User: The target is a bacterial DUF559 domain-containing protein.

Target sequence: MPSNNHYNKHLKHPAKRLRNEMTKAEASLWKYILSKRQVYGQQFRRQRPIDNYIVDFVCLPLKLIIEVDGITHTYEEVTENDKIRQLKLESLGFKVIRFTDEEVSTSISSVYRNIAYEVEVLMAKIQNE

Starting nanobody, numbered sequentially along the chain: QVQLVESGGGLVQAGGSLRLSCAASGFTYDDILTRWYRQAPGKEREWVAAIDSVGGSTYYADSVKGRFTISRDNAKNTVYLQMNSLKPEDTAVYYCNVLEFGGGIIVGDYWGQGTQVTVSA

Predicted structure:
Amino acid sequence: MPSNNHYNKHLKHPAKRLRNEMTKAEASLWKYILSKRQVYGQQFRRQRPIDNYIVDFVCLPLKLIIEVDGITHTYEEVTENDKIRQLKLESLGFKVIRFTDEEVSTSISSVYRNIAYEVEVLMAKIQNE
Amino acid sequence: QVQLVESGGGLVQAGGSLRLSCAASGFTYDDILTRWYRQAPGKEREWVAAIDSVGGSTYYADSVKGRFTISRDNAKNTVYLQMNSLKPEDTAVYYCNVLEFGGGIIVGDYWGQGTQVTVSA
């Protein structure tokens, strides 16, 4: 089903600015793992507007969102807002997986393997639908 | 200190086979991800296949799945890409890449020089 997957053009300019301001962890994940179709040939986009949110990374054909949260984003208040955001994105058909900045910075090998697994599962679901 | 040497490219007719080799040495750690990429003239480099040293898992792009097989010979420190049922669309320079992980972080991102594969109609 070809679609813009709820791309919100009102967020286009802020999304461009955020792509220029990625964290070190986000930049590393993008460079080594996600860019250039490095996971099963799937194209990821960074800092993409979806609905009223700007997501860190998304593979639109698989409706897979990957979020990298800083260590301060694990505090209770931020976690509740992240749950609301995640539920909204999931209601639009996206699967959301989250990693902390620390996980990416200290265990990117595990992050890669988790992402590869999730992509494989989603590809298999689409093949069987 | 890390050395990657690709070989096995050449000219082959459509439907034919080639086996590419990536001989790799000099890693400090045994946790490595070896990947094959290809780049056709005027196109962006694209991922083809990968093999993970941990668990031996293999991964393939849809365009080559069922035709290409990636494997590793640990005794020779060599990763192979067996390419069967080749099509003119597979014509490209093929590159070997290795990500080396140490303590869970990336300690190296190494690229080979590339080897030309040409598939004639």
């Amino acid at each position: 089903m070809p679609s813009n997957n709820h791309y919100n053009k009102h967020l286009k300019h802020p999304a461009k600015r955020l792509r220029n301001e990625m964290t070190k962890a986000e930049a590393s994940l993008w460079k080594y793992i996600l860019s250039k179709r490095q996971v099963y040939g799937q194209q990821f986009r960074r800092q993409r507007p979806i609905d009223n949110y700007i997501v860190d990374f998304v593979c639109l054909p698989l409706k897979l969102i990957i979020e990298v949260d800083g260590i301060t984003h694990t505090y209770e208040e931020v976690t509740e807002n992240d749950k609301i955001r995640q539920l909204k994105l999931e209601s639009l058909g996206f699967k959301v997986i989250r990693f902390t900045d620390e996980e990416v910075s200290t265990s990117i090998s595990s992050v890669y393997r988790n992402i590869a697994y999730e992509v494989e599962v989603l590809m298999a679901k689409i093949q069987n639908e | 200190q890390v050395q990657l040497v690709e070989s096995g490219g050449g000219l082959v007719q459509a439907g034919g086979s080639l086996r590419l080799s990536c001989a790799a040495s000099g890693f400090t750690y045994d946790d490595i991800l070896t990947r094959w990429y290809r780049q056709a003239p005027g196109k962006e480099r694209e991922w083809v296949a990968a093999i993970d040293s941990v668990g031996g898992s293999t991964y393939y792009a849809d365009s080559v799945k069922g035709r290409f097989t990636i494997s590793r010979d640990n005794a020779k420190n060599t990763v192979y890409l067996q390419m069967n049922s080749l099509k003119p669309e597979d014509t490209a320079v093929y590159y070997c890449n290795v990500l080396e992980f140490g303590g869970g972080i990336i300690v190296g991102d190494y690229w080979g020089q590339g080897t030309q594969v040409t598939v004639s109609a």

Advisor: All structures and binding changes here are computer predictions, not lab measurements.

User: The first step changes the binder's D to E at position 31, G to I at 104 and D to Q at 109. What happens?

Advisor: Computed binding goes down sharply, and the model cannot place the binder reliably. In the starting design, D31 in CDR1 forms a salt bridge with target R113. In CDR3, G104 makes backbone hydrogen bonds with target I108 and S109, and D109 rests against target Y32. A branched side chain at 104 may disrupt the backbone pairing, but no single change can be blamed.

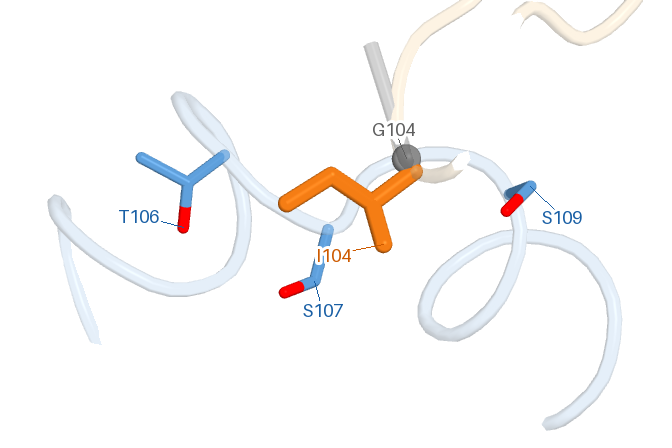
G to I at position 104 near target T106, S107 and S109, with the old side chain gray, the new one orange and target residues blue. Only one of the repeated predictions is pictured each time, with dashes for its possible hydrogen bonds; the discussion ignores those that don't recur across predictions.

User: What about I to Y at position 106?

Advisor: It is predicted to bind far worse. This CDR3 isoleucine lies against target Y32 and I108, and with tyrosine no dependable complex emerges. The larger ring may not fit in this setting.

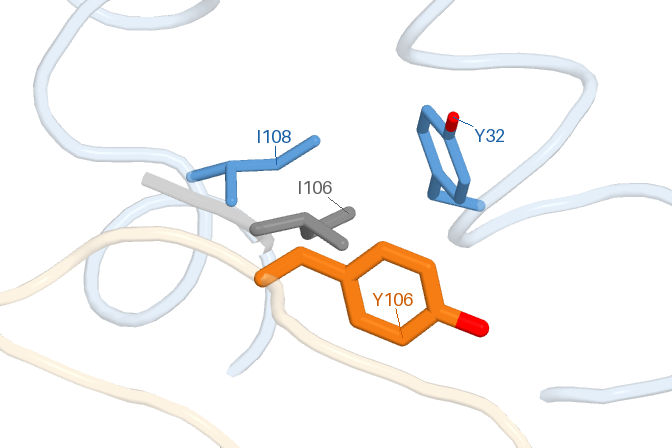
I to Y at position 106, with target Y32 and I108.

User: And F to H at position 101?

Advisor: By the model, it is much less likely to bind. F101 in CDR3 packs against target I108 and S109, while the histidine variant's position is uncertain. A smaller, more polar ring probably suits that partly hydrophobic surface poorly.

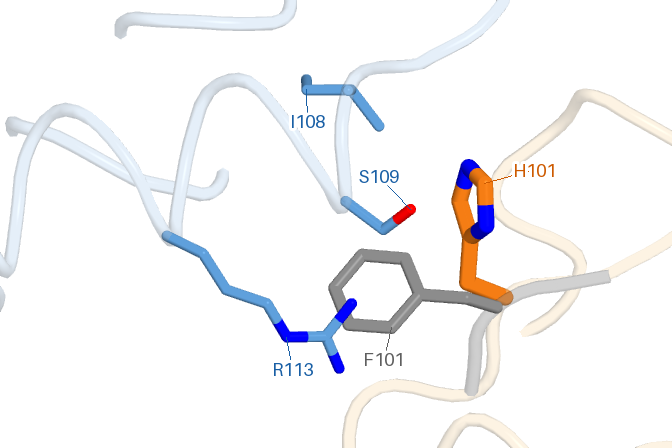
F to H at position 101, overlaid on the earlier design's pose, with target I108, S109 and R113.

User: How does Y to N at position 59 fare?

Advisor: It is predicted to boost binding and becomes the current lead. In CDR2, Y59 touches target Y40 and A116, whereas asparagine keeps only Y40. Binder R35 gains packing against target Q38 but loses its hydrogen bond to the backbone of target Y32, and binder Y37 and W47 stop packing against Q38. These shifts don't readily explain the gain.

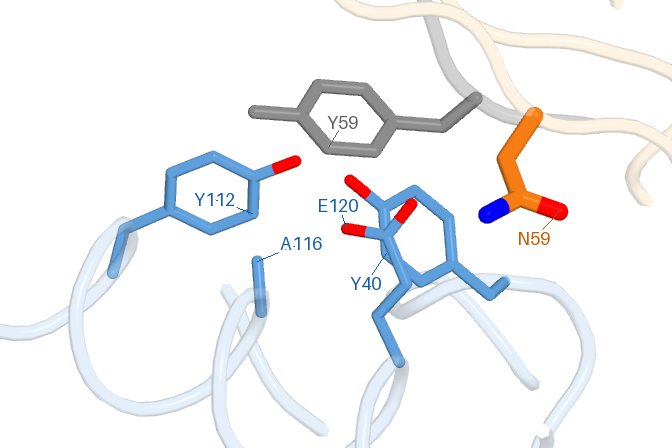
Y to N at position 59, with target Y40, Y112, A116 and E120.

User: With N59 in place, what does I to Y at position 106 do?

Advisor: Computed binding again drops steeply. Isoleucine's contacts with target Y32 and I108 give way to an uncertain complex, so N59 alone does not accommodate the tyrosine.

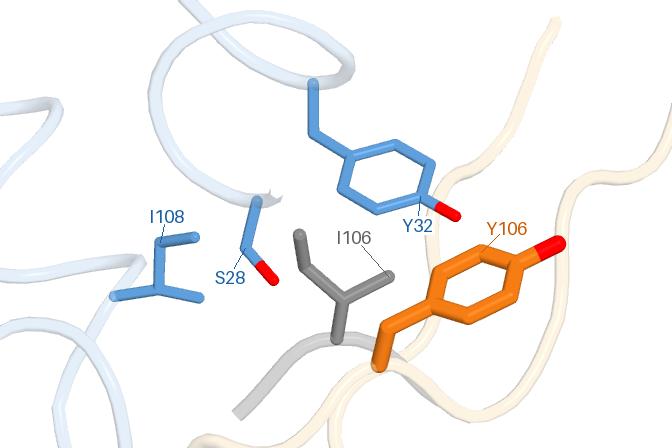
I to Y at position 106, with target S28, Y32 and I108.

User: Next is D to E at position 109.

Advisor: Predicted binding is about the same, so the current lead stays. Both residues lean on target Y32, and the extra length with the same charge seems to add little.

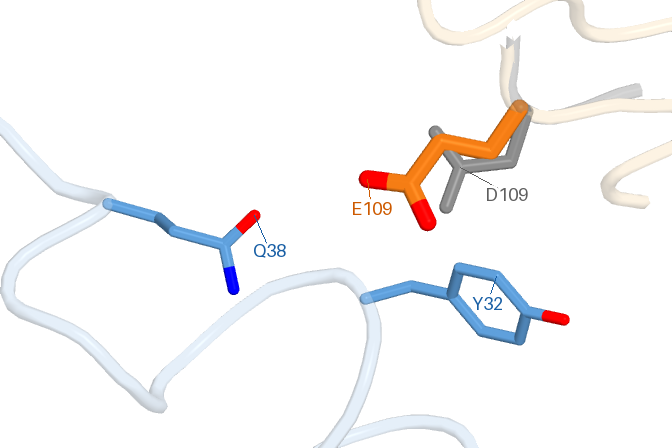
D to E at position 109, with target Y32 and Q38.

User: What about L to P at position 33, I to M at 105 and D to S at 109?

Advisor: Together they are predicted to diminish binding greatly, leaving no trustworthy pose. In the current lead, L33 in CDR1 packs against target Y112, I105 in CDR3 against target T106, and D109 against target Y32. Proline could distort the CDR1 backbone, though this step cannot separate the three effects.

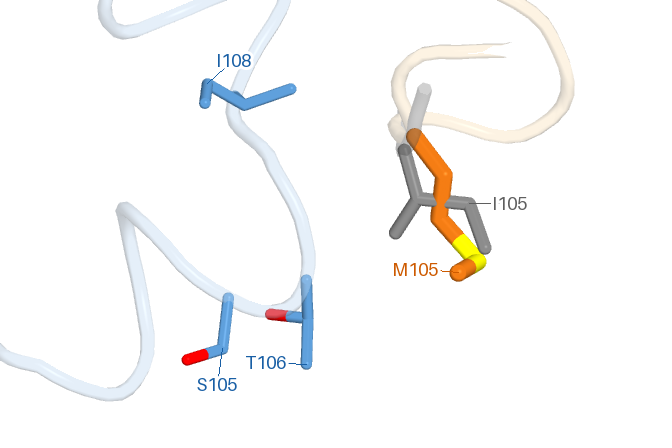
I to M at position 105, with target S105, T106 and I108.

User: And L to I at position 33, G to N at 55 and I to L at 105?

Advisor: This variant is predicted to bind better, and all three changes enter the current lead. Binder I33 keeps the contact with target Y112, and L105 the one with target T106. In CDR2, N55 grazes target R113, where glycine had no steady contact. Binder A50 now meets target Y40, and F101 reaches target Y112. Snugger packing around those tyrosines may help, but the credit belongs to the set.

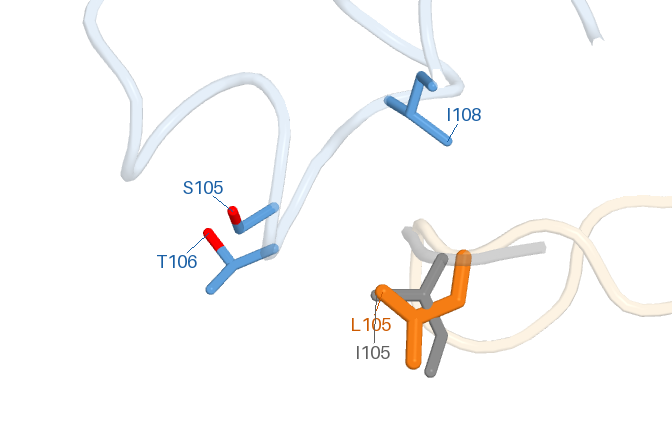
I to L at position 105, with target S105, T106 and I108.

User: What follows from I to E at position 33, F to M at 101 and D to E at 109?

Advisor: Computed binding falls a long way, with no reliable placement. Binder I33 and F101 both pack against target Y112 in the current lead, so two hydrophobic partners of that ring change at once. D109 by now only brushes target Q38.

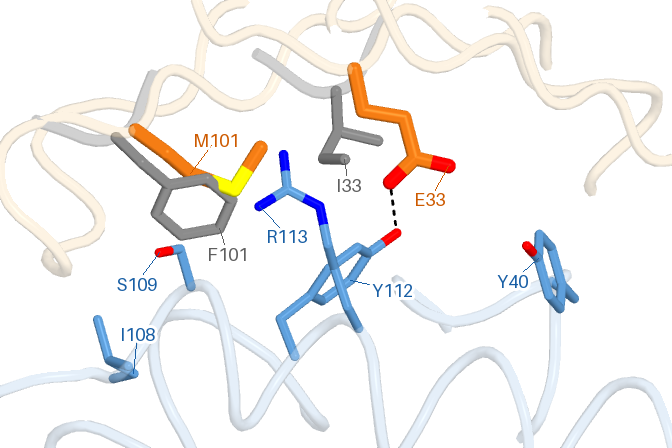
F to M at position 101 and I to E at 33, with target Y40, I108, S109, Y112 and R113.

User: What about I to E at position 33 alone?

Advisor: It too is predicted to bind far worse, and its pose is unresolved. Isoleucine gives target Y112 a nonpolar partner, and burying a charge there is probably costly. This change could account for the previous step's loss by itself.

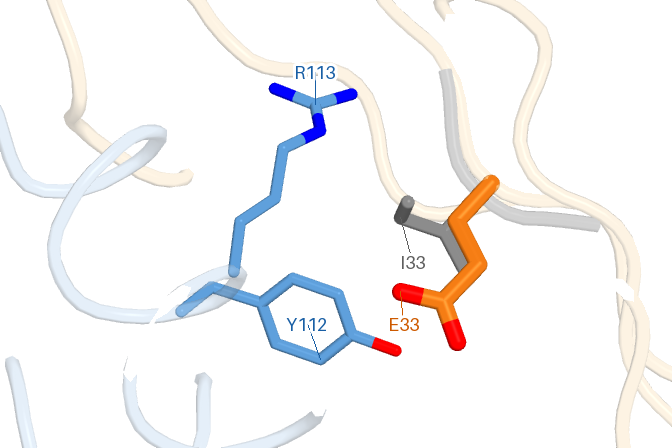
I to E at position 33, overlaid on the earlier design's pose, with target Y112 and R113.

User: Now G to N at position 104, I to L at 106 and D to N at 109?

Advisor: The model makes this variant much less likely to bind and finds no convincing complex. The changes affect G104's backbone pairing with target I108 and S109, I106's packing on target Y32 and I108, and D109's faint touch on target Q38. Both variants that replace G104 fare badly, which suggests glycine matters, though neither isolates it.

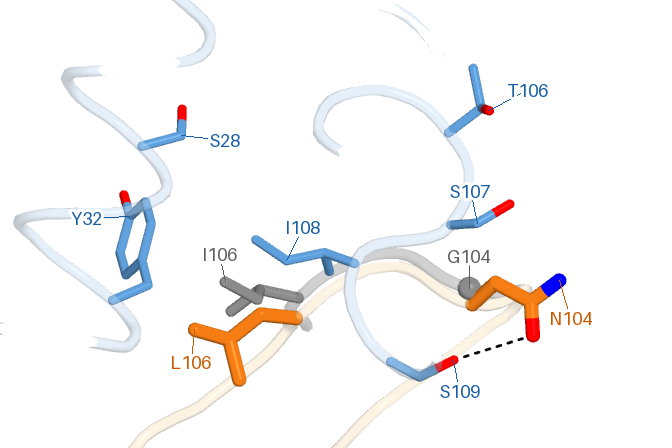
G to N at position 104 and I to L at 106, with target S28, Y32, T106, S107, I108 and S109.

User: How does I to Y at position 106 do on the current lead?

Advisor: This time computed binding goes up, and Y106 joins the current lead. It keeps isoleucine's contact with target Y32 but gives up target I108. Binder N59 gains a hydrogen bond and packing with target E120, and binder L99 meets target Y112. Since this change was last tried, only positions 33, 55 and 105 differ, so that set may let the binder settle in a way that accepts the ring.

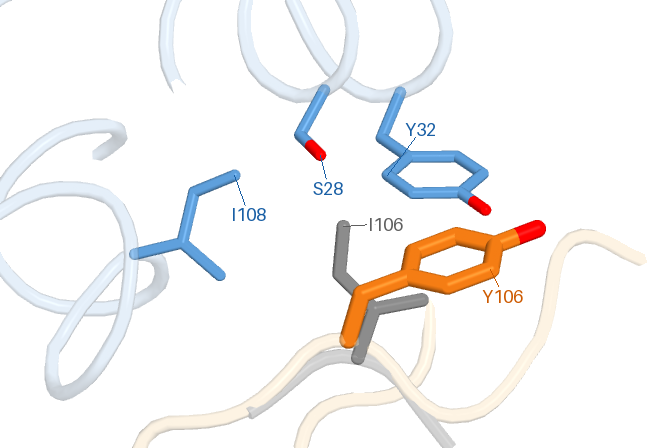
I to Y at position 106, with target S28, Y32 and I108.

User: And L to Y at position 105?

Advisor: Predicted binding holds about level, and L105 stays. Either side chain rests on target T106, and the ring finds no further partner.

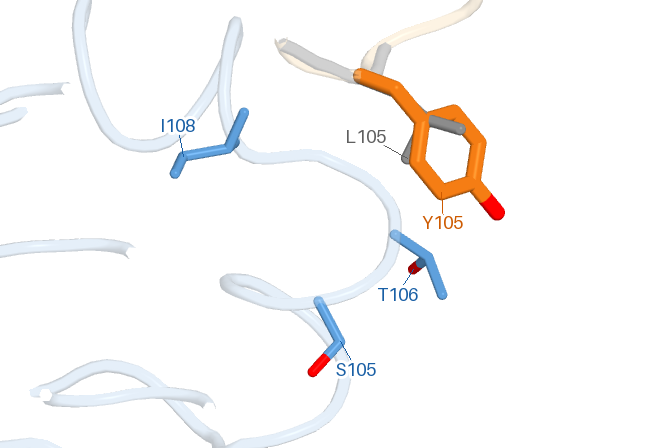
L to Y at position 105, with target S105, T106 and I108.

User: What does F to W at position 101 do?

Advisor: It is predicted to diminish binding. Phenylalanine contacts the target's I33, I108, S109 and Y112, and tryptophan keeps all but I33. Its bulkier ring may sit less well in that hydrophobic cluster.

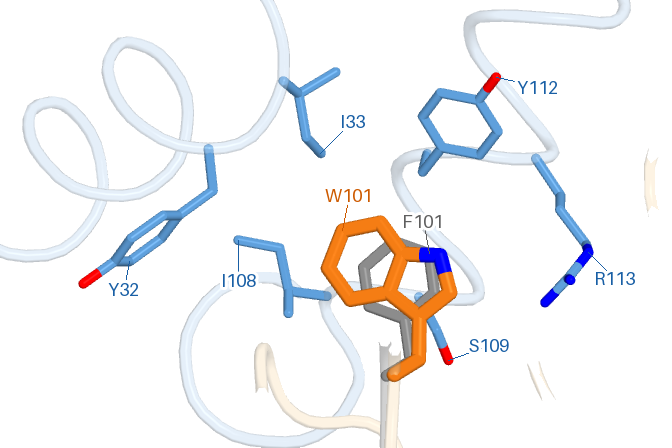
F to W at position 101, with target Y32, I33, I108, S109, Y112 and R113.

User: What about N to M at position 59?

Advisor: Computed binding is essentially unchanged, so N59 remains. Asparagine hydrogen-bonds to target Y40 and E120 and packs against both. Methionine loses those bonds but keeps the packing and reaches target M123, perhaps an even trade.

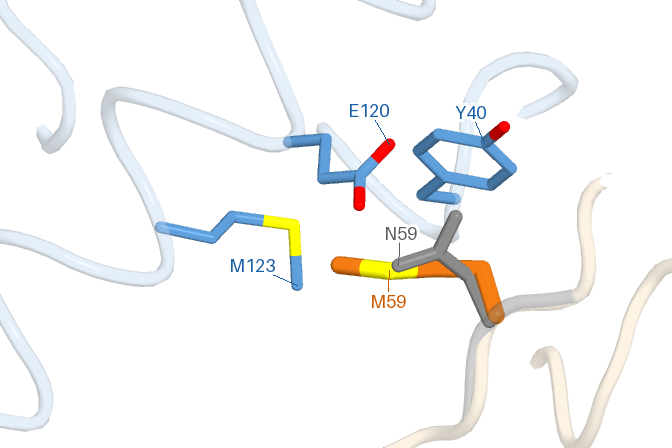
N to M at position 59, with target Y40, E120 and M123.

User: And L to F at position 105?

Advisor: It is predicted to bind about as well, and the current lead stands. Phenylalanine sits on target T106 as leucine does. Binder Y37 gains a hydrogen bond to the backbone of target R37, without evident benefit.

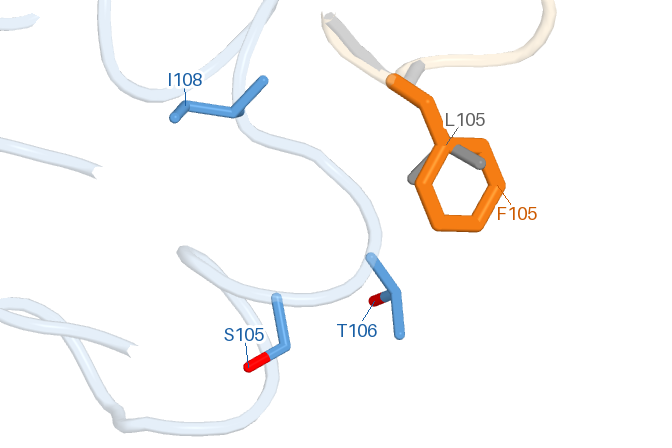
L to F at position 105, with target S105, T106 and I108.

User: Which design is best overall, and what does this target want?

Advisor: The best carries I33, N55, N59, L105 and Y106. It is predicted to bind far better than the start, with a confidently modelled interface.

Final sequence: QVQLVESGGGLVQAGGSLRLSCAASGFTYDDIITRWYRQAPGKEREWVAAIDSVNGSTNYADSVKGRFTISRDNAKNTVYLQMNSLKPEDTAVYYCNVLEFGGGLYVGDYWGQGTQVTVSA

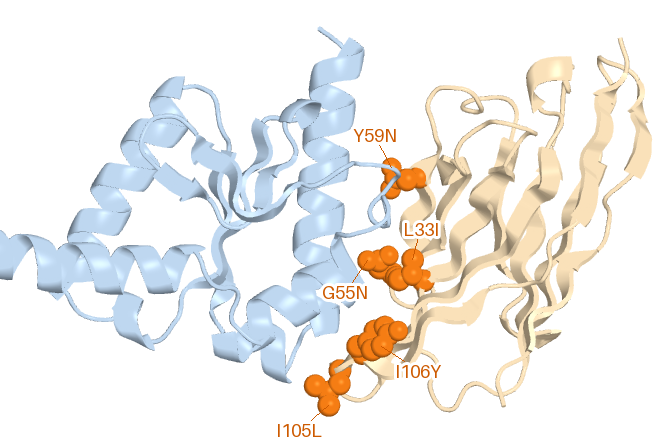
The whole final complex, with the target pale blue, the binder pale orange and side chains that differ from the start as orange spheres.

The predictions favor hydrophobic packing around target Y112, supplied by binder I33, L99 and F101, with phenylalanine preferred at 101. They retain acidic D31 and D52 in salt bridges with target R113, and G104 pairing with the backbone of target I108 and S109. Binder W47, A50 and N59 cover target Y40, and methionine serves about as well at 59. Position 105 accepts leucine or an aromatic ring against target T106. Tyrosine at 106 suits target Y32, but only once the changes at 33, 55 and 105 are present.

The predictions argue against glutamate at 33, against histidine or tryptophan at 101 and, less certainly, against proline at 33 or replacing G104.